# Editing a nanobody against a ribonuclease P protein

The target is the ribonuclease P protein component from Desulfobulbaceae.

Target sequence: MQRSGQRNSKRLRKTGEFNRVYRNGARLYGKGFTLVYLRDEQSDNRVSESRLGISVPRKVGNAVQRNRIKRIIREAFRLHREVFPQYSDIVFAVRPGFPLTGMQAVRDAVAVLITRGMK

Starting nanobody, numbered sequentially rather than by an antibody scheme: QVQLVESGGGLVQAGGTLKLSCAASGSISSILVMAWYRQAPGKQRELVASITRSGTTDYADSVKGRFTISKDNAENTLYLRMNSLKPEDTAVYYCKALKAYNPKVHDYWGQGTQVTVSS

Computed backbone of the complex, before any changes:
């Protein structure tokens, strides 16, 4: 059984990883959040997985609200990976006024945003 | 595979109304998003409206308030109701089905239906 690690985990954790995505990634602007993603040129390999980092600044809400926001975003990514950019490091950057209150709302918001960004 | 067949296009005077339909058949249970695109002569294809599996909609700014996307899950049919039509809405309208945001999983397109709006 493979253990969860930083490279093999589905999460971005280090500040350098976030900064690399912010510096080089494509941006999609939603209501109350920005999705930034940096596509890896790793091949069409089916085992290559996207990783997700979540940024919820203190100005978004209190700790309970911020933790709930993180949880629903993680759940959307875990259960509905197919709607997120493939082969990418992804930052989900939440801003004040974030309107989404459940995992399905996050899934749908991401699906819409990605659809608009693809031609 | 997925088959998409559009209908309902035609010639209409400015200010008029049309309703486009897109019948979906085949392996449709995994469709994440259905959408209408349009392409006017000499222009790039553009997203007009989209609807997710759970019913979340999105619209291009140029059509907000005039167009309504909807679907009938029992009939596997996507609709676009177009009110207050303008000459600049003249285009071939395409139905699109998206099953995943993986480049190895196909987007499916209809053949298109012509909408012509006369002054």
């Amino acid at each position: 059984m493979q253990r969860s690690g930083q490279r093999n985990s589905k999460r971005l954790r280090k500040t350098g990883e976030f900064n690399r995505v912010y510096r080089n990634g494509a941006r999609l602007y939603g209501k109350g959040f920005t999705l930034v993603y940096l596509r890896d040129e790793q091949s069409d390999n089916r085992v290559s997985e996207s990783r997700l980092g979540i940024s919820v600044p203190r100005k978004v809400g209190n700790a309970v609200q911020r933790n709930r926001i993180k949880r629903i975003i993680r759940e959307a990514f875990r259960l509905h990976r197919e709607v997120f950019p493939q082969y990418s490091d992804i930052v989900f950057a939440v801003r004040p006024g974030f309107p989404l209150t459940g995992m399905q709302a996050v899934r749908d918001a991401v699906a819409v945003l990605i659809t608009r960004g693809m031609k | 595979q997925v088959q998409l067949v559009e209908s309902g296009g035609g010639l209409v005077q400015a200010g008029g109304t049309l309703k486009l339909s897109c019948a979906a058949s085949g392996s449709i249970s995994s469709i994440l998003v259905m959408a209408w695109y349009r392409q006017a002569p000499g222009k790039q294809r553009e997203l007009v409206a989209s609807i997710t599996r759970s019913g979340t909609t999105d619209y291009a700014d140029s059509v907000k308030g005039r167009f309504t996307i909807s679907k009938d899950n029992a009939e596997n049919t996507l609709y676009l109701r177009m009110n207050s039509l303008k000459p600049e809405d003249t285009a071939v309208y395409y139905c699109k089905a998206l099953k995943a945001y993986n480049p190895k999983v196909h987007d499916y397109w209809g053949q298109g239906t012509q909408v012509t709006v006369s002054s």

Every structure and outcome here comes from a computational model, with nothing measured in a laboratory.

## Round 1

Problem: The starting nanobody is our first reference. Its Leu32 rests against target Glu82 and Val83, while its His106 and Asp107 make no steady contact. What follows from Leu32 to Tyr, His106 to Phe and Asp107 to Ala?

Solution: By the model, the variant is less likely to bind. It has no reliable placement on the target, so contacts cannot tell us why.

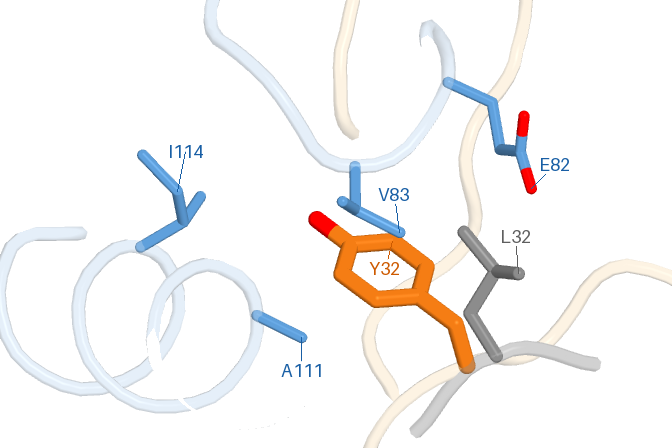
Binder Leu32 to Tyr, with the old side chain gray, the new one orange, and target Glu82, Val83, Ala111 and Ile114 blue. In every panel, a dashed line is a polar contact in that particular model; the text counts only contacts that most of the models share.

## Round 2

Problem: Binder Val33 touches target Thr115, and binder Asp58 forms a salt bridge with target Arg116. Binder Tyr101 lies against target Val83, Ala111, Ile114 and Met118, hydrogen bonding to Glu82, Ala111 and Thr115. How do Val33 to Arg, Asp58 to Thr and Tyr101 to Phe fare?

Solution: The model finds binding less likely and offers no trustworthy pose. Losing the aspartate's charge or the tyrosine's hydroxyl could matter, as could the bulky arginine.

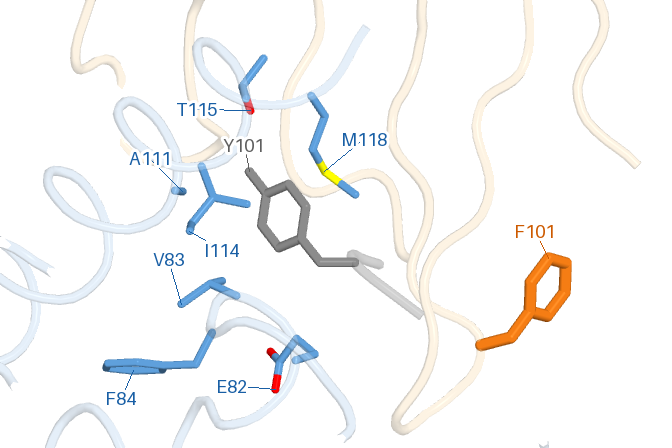
Binder Tyr101 to Phe, overlaid on the reference pose near target Val83, Ala111, Ile114 and Thr115.

## Round 3

Problem: Target Thr115 meets binder Val33 and, faintly, binder Leu98; target Gln86 meets binder Asn102. What about Val33 to Leu, Leu98 to Ile and Asn102 to Glu?

Solution: This design is predicted to be less likely to bind. Its position is uncertain, and altered shape cannot be separated from added charge.

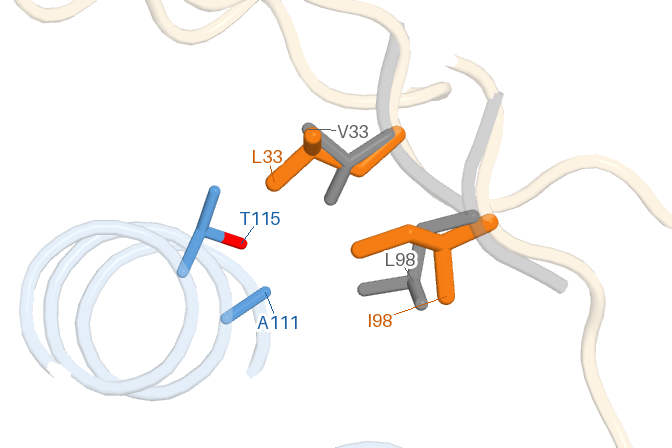
Binder Val33 to Leu and Leu98 to Ile, overlaid on the reference pose beside target Ala111 and Thr115.

## Round 4

Problem: Binder Tyr101 covers the hydrophobic patch around target Val83, while binder Arg53 and Pro103 graze target His80 and Gln86, respectively. Where do Arg53 to Leu, Tyr101 to Val and Pro103 to Lys lead?

Solution: Binding becomes less likely in the model, and no dependable pose emerges. Removing the large ring may leave that patch without an anchor.

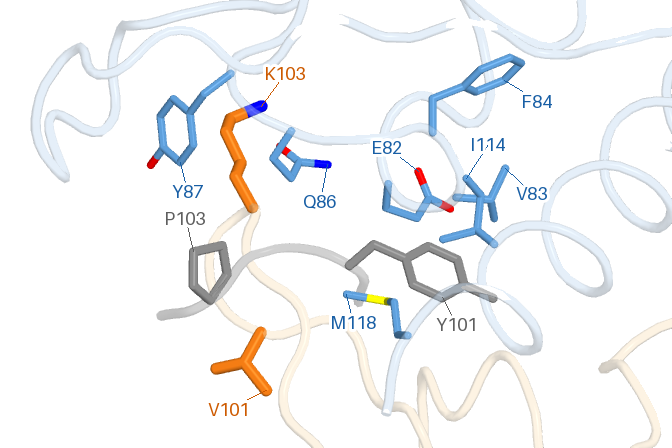
Binder Tyr101 to Val and Pro103 to Lys, overlaid on the reference pose near target Glu82, Val83, Gln86 and Met118.

## Round 5

Problem: Binder Leu32 and Tyr101 both contact target Glu82 and Val83, and binder Pro103 brushes target Gln86. What happens with Leu32 to Tyr, Tyr101 to Val and Pro103 to Arg?

Solution: The model rates this design far more likely to bind, and it becomes the reference. The pose shifts. Binder Tyr32 hydrogen bonds to target His80 and Glu82 and also presses against Val83 and Arg107. Binder Val101 has no steady contact, binder Arg103 skims target Glu82, and binder Thr52 replaces Thr56 in bonding to target Asp108.

Both Tyr32 and Val101 appear in earlier losing variants. Perhaps this patch favors a single tyrosine anchor and two compete, though the accompanying edits differ too.

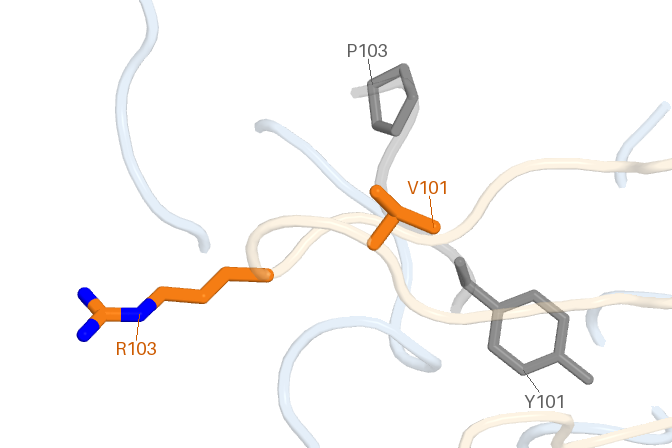
Binder Tyr101 to Val and Pro103 to Arg, with the old binder overlaid on the new pose and no target residue close enough to draw.

## Round 6

Problem: Binder Asp58 touches target Val112 and pairs with Arg116; binder Val105 sits against target Glu82 and Val83. What does lengthening both, Asp58 to Glu and Val105 to Leu, do?

Solution: The pair makes binding less likely, by the model. Binder Glu58 keeps the salt bridge and Leu105 keeps the valine's partners, but binder Leu47 loses target Thr115. The longer acid may disturb nearby packing, although neither edit is isolated.

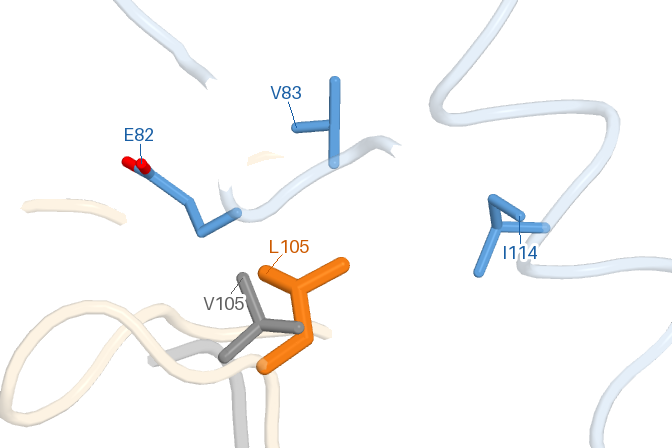
Binder Val105 to Leu beside target Glu82, Val83 and Ile114.

## Round 7

Problem: Binder Arg103 just reaches target Glu82, and binder Val105 contacts target Glu82 and Val83. How do Arg103 to Lys and Val105 to Leu compare?

Solution: The result is more likely to bind, according to the model, and both edits join the reference. Binder Leu105 retains those partners, binder Lys103 grazes target Glu82 and Gln86, and binder Lys104 loses a hydrogen bond to target Tyr87. Leucine may fill the space better, but the contacts do not explain the gain.

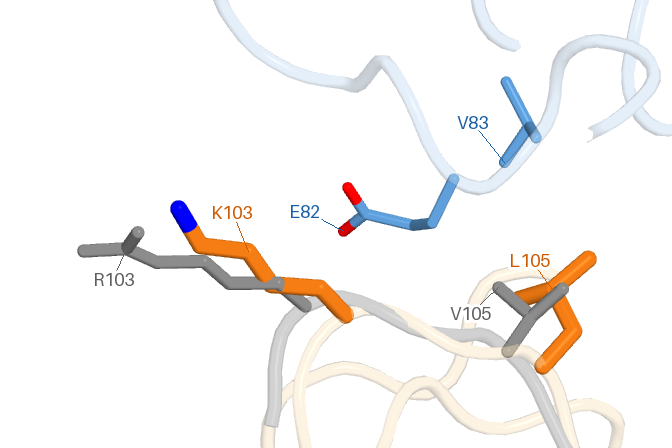
Binder Val105 to Leu and Arg103 to Lys near target Glu82 and Val83.

## Round 8

Problem: Binder Leu98 lightly touches target Thr115, and binder Leu105 leans on target Glu82 and Val83. What would you expect from Leu98 to Ile and Leu105 to Phe?

Solution: Binding is predicted to be far less likely, with no convincing pose. The rigid ring may be too large, or isoleucine's branching near the backbone may distort the loop.

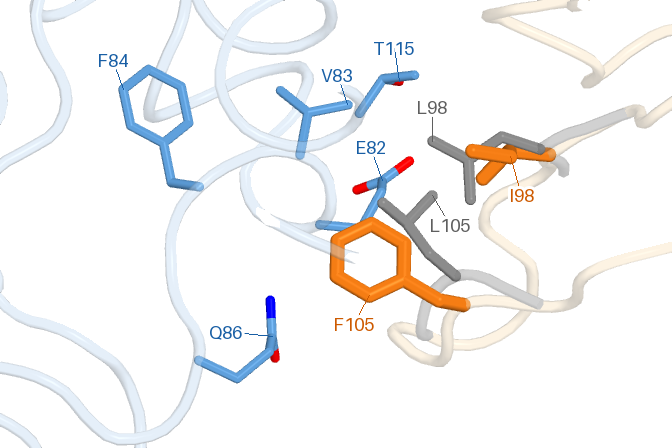
Binder Leu105 to Phe and Leu98 to Ile, overlaid on the reference pose near target Glu82, Val83 and Thr115.

## Round 9

Problem: Binder Arg53 lies against the similarly charged target Arg107, binder Ser54 hydrogen bonds to target Asp108, and binder Leu98 skims target Thr115. What comes of Arg53 to Lys, Ser54 to Thr and Leu98 to Ile?

Solution: These conservative edits leave the design far less likely to bind in the model, which cannot place it reliably. Every variant with binder Ile98 has lost, making it a suspect, but never the only edit.

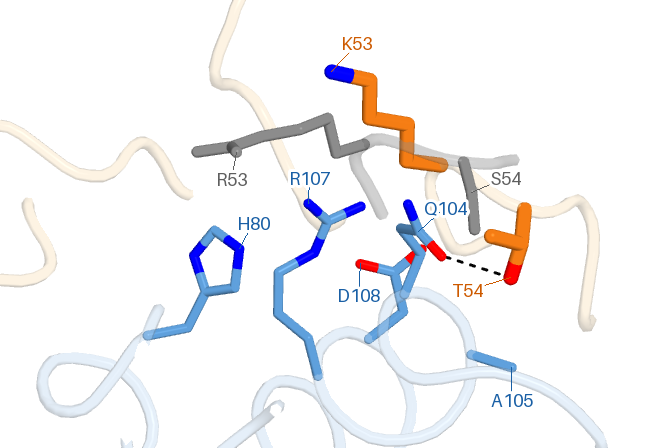
Binder Ser54 to Thr and Arg53 to Lys near target His80, Gln104, Arg107 and Asp108.

## Round 10

Problem: Binder Tyr32 hydrogen bonds to target His80 and Glu82, while binder Lys104 brushes target Glu82 and Tyr87. What if we change Tyr32 to Leu and Lys104 to Leu?

Solution: The modelled likelihood of binding falls sharply, and the pose becomes uncertain. Leucine has neither ring nor hydroxyl, so a lost anchor is plausible, though the other edit may contribute.

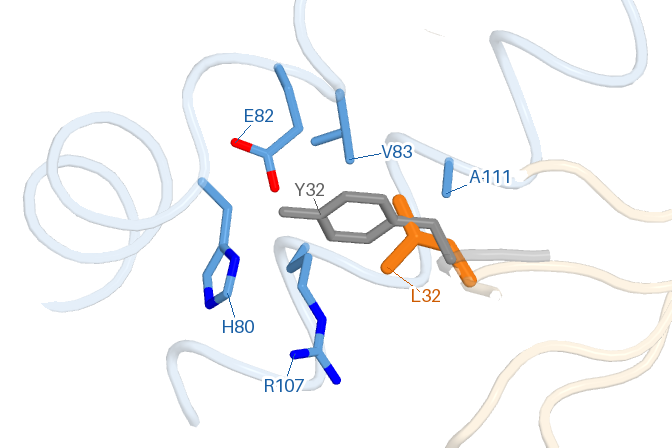
Binder Tyr32 to Leu among target His80, Glu82, Val83 and Arg107.

## Round 11

Problem: Binder Arg53 sits against target Arg107, and binder Asp107 has a glancing contact with target Lys119. How does the design respond to Arg53 to Leu and Asp107 to Ala?

Solution: It is more likely to bind, by the model, and becomes the reference. Binder Leu53 still contacts target Arg107, plausibly keeping the packing without the charge repulsion. Binder Ala107 has no steady partner, and binder Lys104 regains its bond to target Tyr87. Each edit also appears in an earlier loser, so context seems to matter.

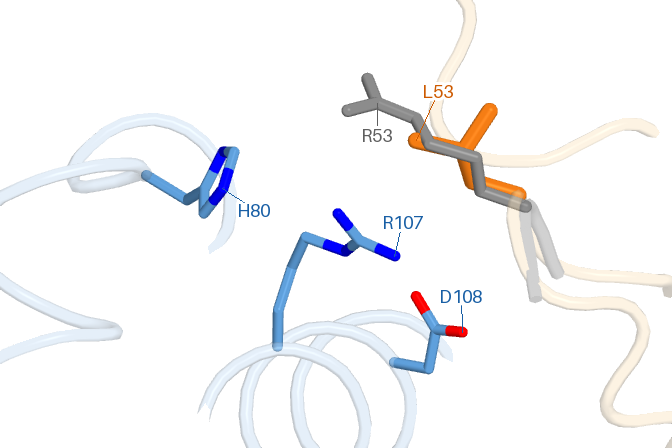
Binder Arg53 to Leu beside target His80, Arg107 and Asp108.

## Round 12

Problem: Binder Gly55 grazes target Asp108, while binder Asp58 touches target Val112 and pairs with Arg116. What is the effect of Gly55 to Asp and Asp58 to Glu?

Solution: The model judges binding less likely. Binder Asp55 makes no steady contact, and Glu58 keeps only the salt bridge. Binder Leu47 loses target Thr115 and Arg116, although binder Lys96 gains hydrogen bonds to Thr115. Rearranged packing, or an acid near target Asp108, could be responsible.

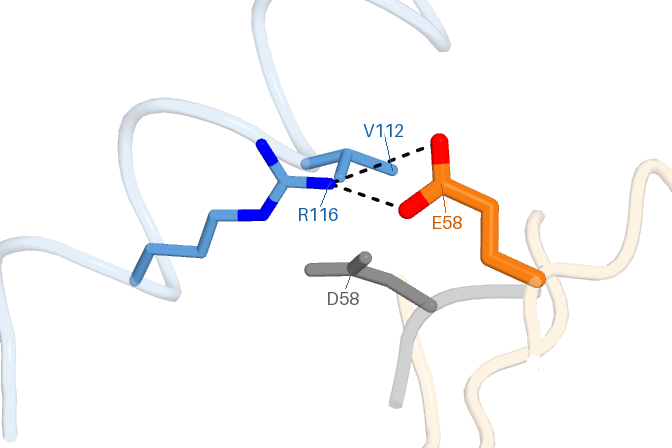
Binder Asp58 to Glu beside target Val112 and Arg116.

## Round 13

Problem: Neither Val101 nor His106 of the binder steadily contacts the target. What do Val101 to Ile and His106 to Phe bring?

Solution: The predicted chance of binding is about the same, so the reference stays. Neither new side chain engages the target, which probably explains the indifference.

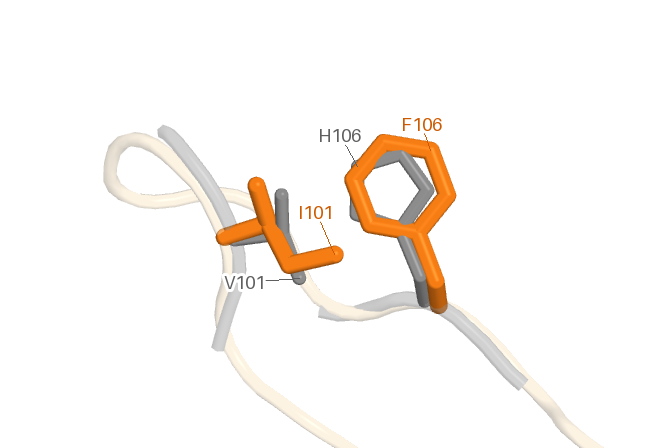
Binder Val101 to Ile and His106 to Phe, with no target residue close enough to draw.

## Round 14

Problem: Binder Tyr32 and Leu105 share target Glu82 and Val83, and binder Ser50 just reaches target Thr115. What follows from Tyr32 to Met, Ser50 to Gly and Leu105 to Gly?

Solution: By the model, this variant is far less likely to bind, and it lacks a credible pose. Stripping both ring and leucine from one patch probably costs packing, and the glycines may add unwanted flexibility.

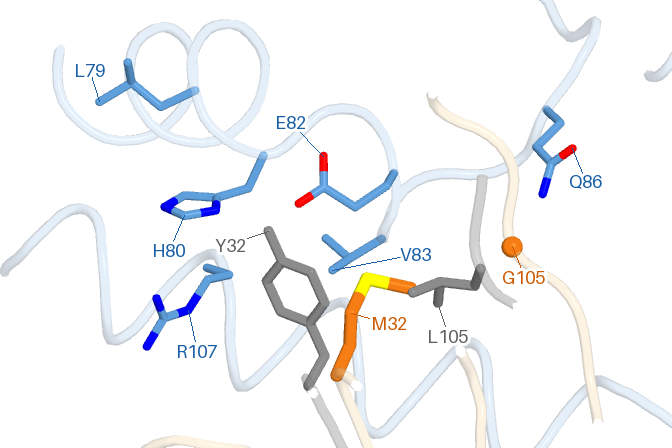
Binder Tyr32 to Met and Leu105 to Gly near target His80, Glu82, Val83 and Arg107.

## Round 15

Problem: Binder Ile31 has no steady partner, whereas binder Asp58 meets target Val112 and Arg116. How do Ile31 to Phe and Asp58 to Glu fare?

Solution: Binding is about as likely as before in the model, and neither edit is kept. Binder Phe31 stays unengaged and Glu58 holds the salt bridge. Binder Leu47 loses its packing, while binder Lys96 bonds to the backbone of target Thr115 and Met118, perhaps compensating. Glutamate thus seems tolerable in some combinations.

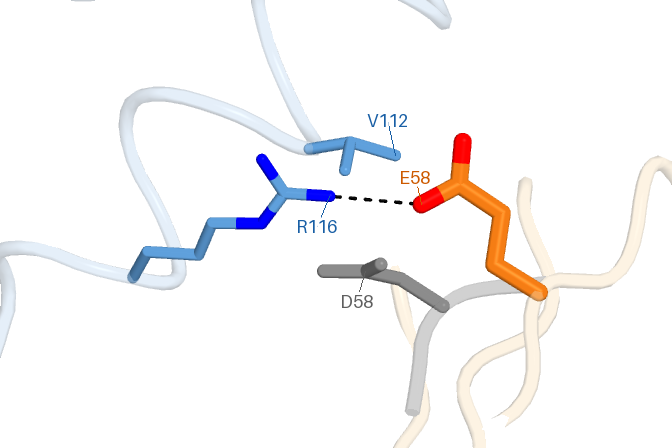
Binder Asp58 to Glu with target Val112 and Arg116.

## Round 16

Problem: Binder Ser54 hydrogen bonds to target Arg107 and Asp108, binder Gly55 skims that aspartate, and binder Lys104 bonds to target Tyr87. What about Ser54 to Gln, Gly55 to Tyr and Lys104 to Arg?

Solution: The model sees little change in the likelihood of binding, and the reference stands. Binder Gln54 keeps the backbone bond to target Asp108 but trades the other bonds for packing, while binder Tyr55 hardly touches it. Binder Arg104 both bonds to and rests against target Tyr87. Gains and losses may cancel.

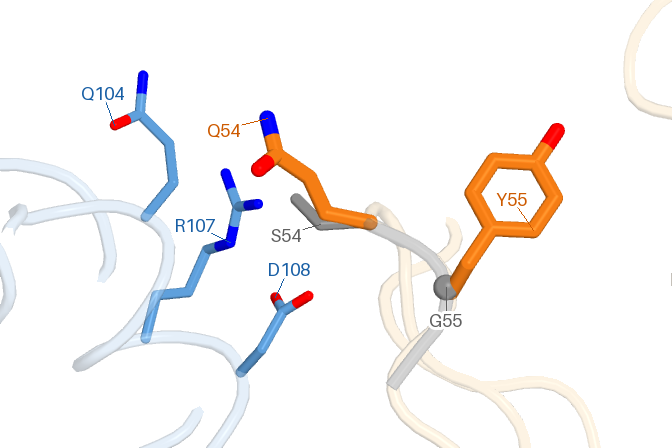
Binder Ser54 to Gln and Gly55 to Tyr near target Gln104, Arg107 and Asp108.

## Round 17

Problem: Binder Ser50 brushes target Thr115, and binder Thr56 grazes target Asp108 and Val112. Where do Ser50 to Gly and Thr56 to Ile lead?

Solution: Binding becomes far less likely, by the model. Binder Gly50 has no steady contact, binder Ile56 skims target Asp108, and binder Ser54 loses its bond to target Arg107. Such small changes hardly explain the drop; the original residues may support the shape of the CDR2 loop.

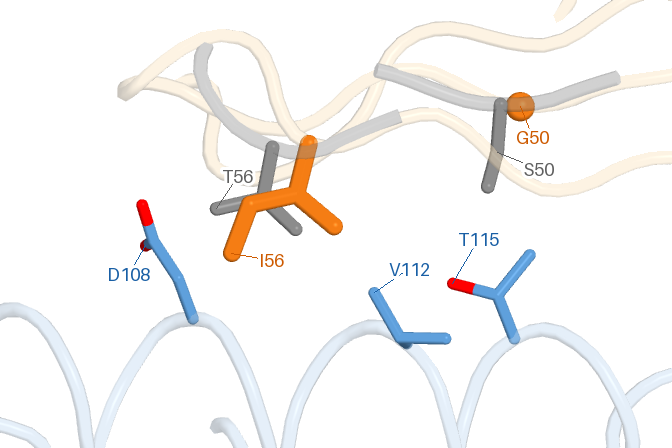
Binder Thr56 to Ile and Ser50 to Gly near target Asp108, Val112 and Thr115.

## What this target wants

The best design is the reference from round 11, predicted to be far more likely to bind than the start. It carries Leu32 to Tyr, Arg53 to Leu, Tyr101 to Val, Pro103 to Lys, Val105 to Leu and Asp107 to Ala.

Final sequence: QVQLVESGGGLVQAGGTLKLSCAASGSISSIYVMAWYRQAPGKQRELVASITLSGTTDYADSVKGRFTISKDNAENTLYLRMNSLKPEDTAVYYCKALKAVNKKLHAYWGQGTQVTVSS

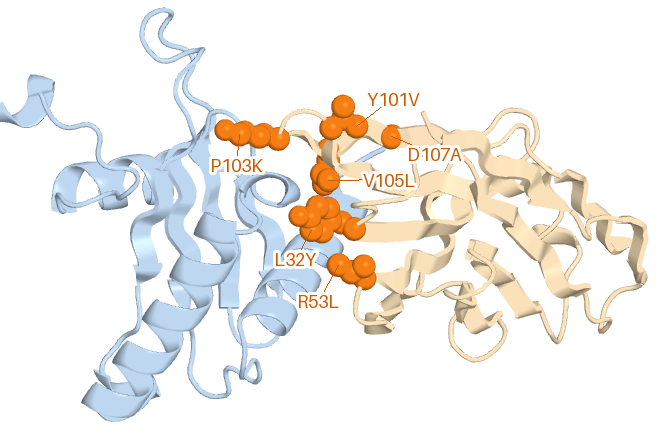
The final complex, with the target pale blue, the binder pale orange and side chains that differ from the start as orange spheres.

The predictions favor covering target Glu82 and Val83 with a hydrogen-bonding tyrosine at binder position 32 and a medium-sized aliphatic leucine at 105, with no second tyrosine at 101. Nearby, binder Lys104 donates a hydrogen bond to target Tyr87, as arginine also can.

Along the target's helix, they favor uncharged binder Leu53 against target Arg107, the small hydroxyl-bearing binder Thr52 and Ser54 at target Asp108, and acidic binder Asp58 opposite target Arg116, where glutamate shows no advantage. Binder Val33, Leu47 and Leu98 supply hydrophobic packing around target Ala111, Thr115 and Met118.

The predictions disfavor designs that replace binder Tyr32, put glycine or phenylalanine at 105, or carry Ile98 or Gly50. Because every edit comes with others, these are warnings about combinations rather than verdicts on single residues.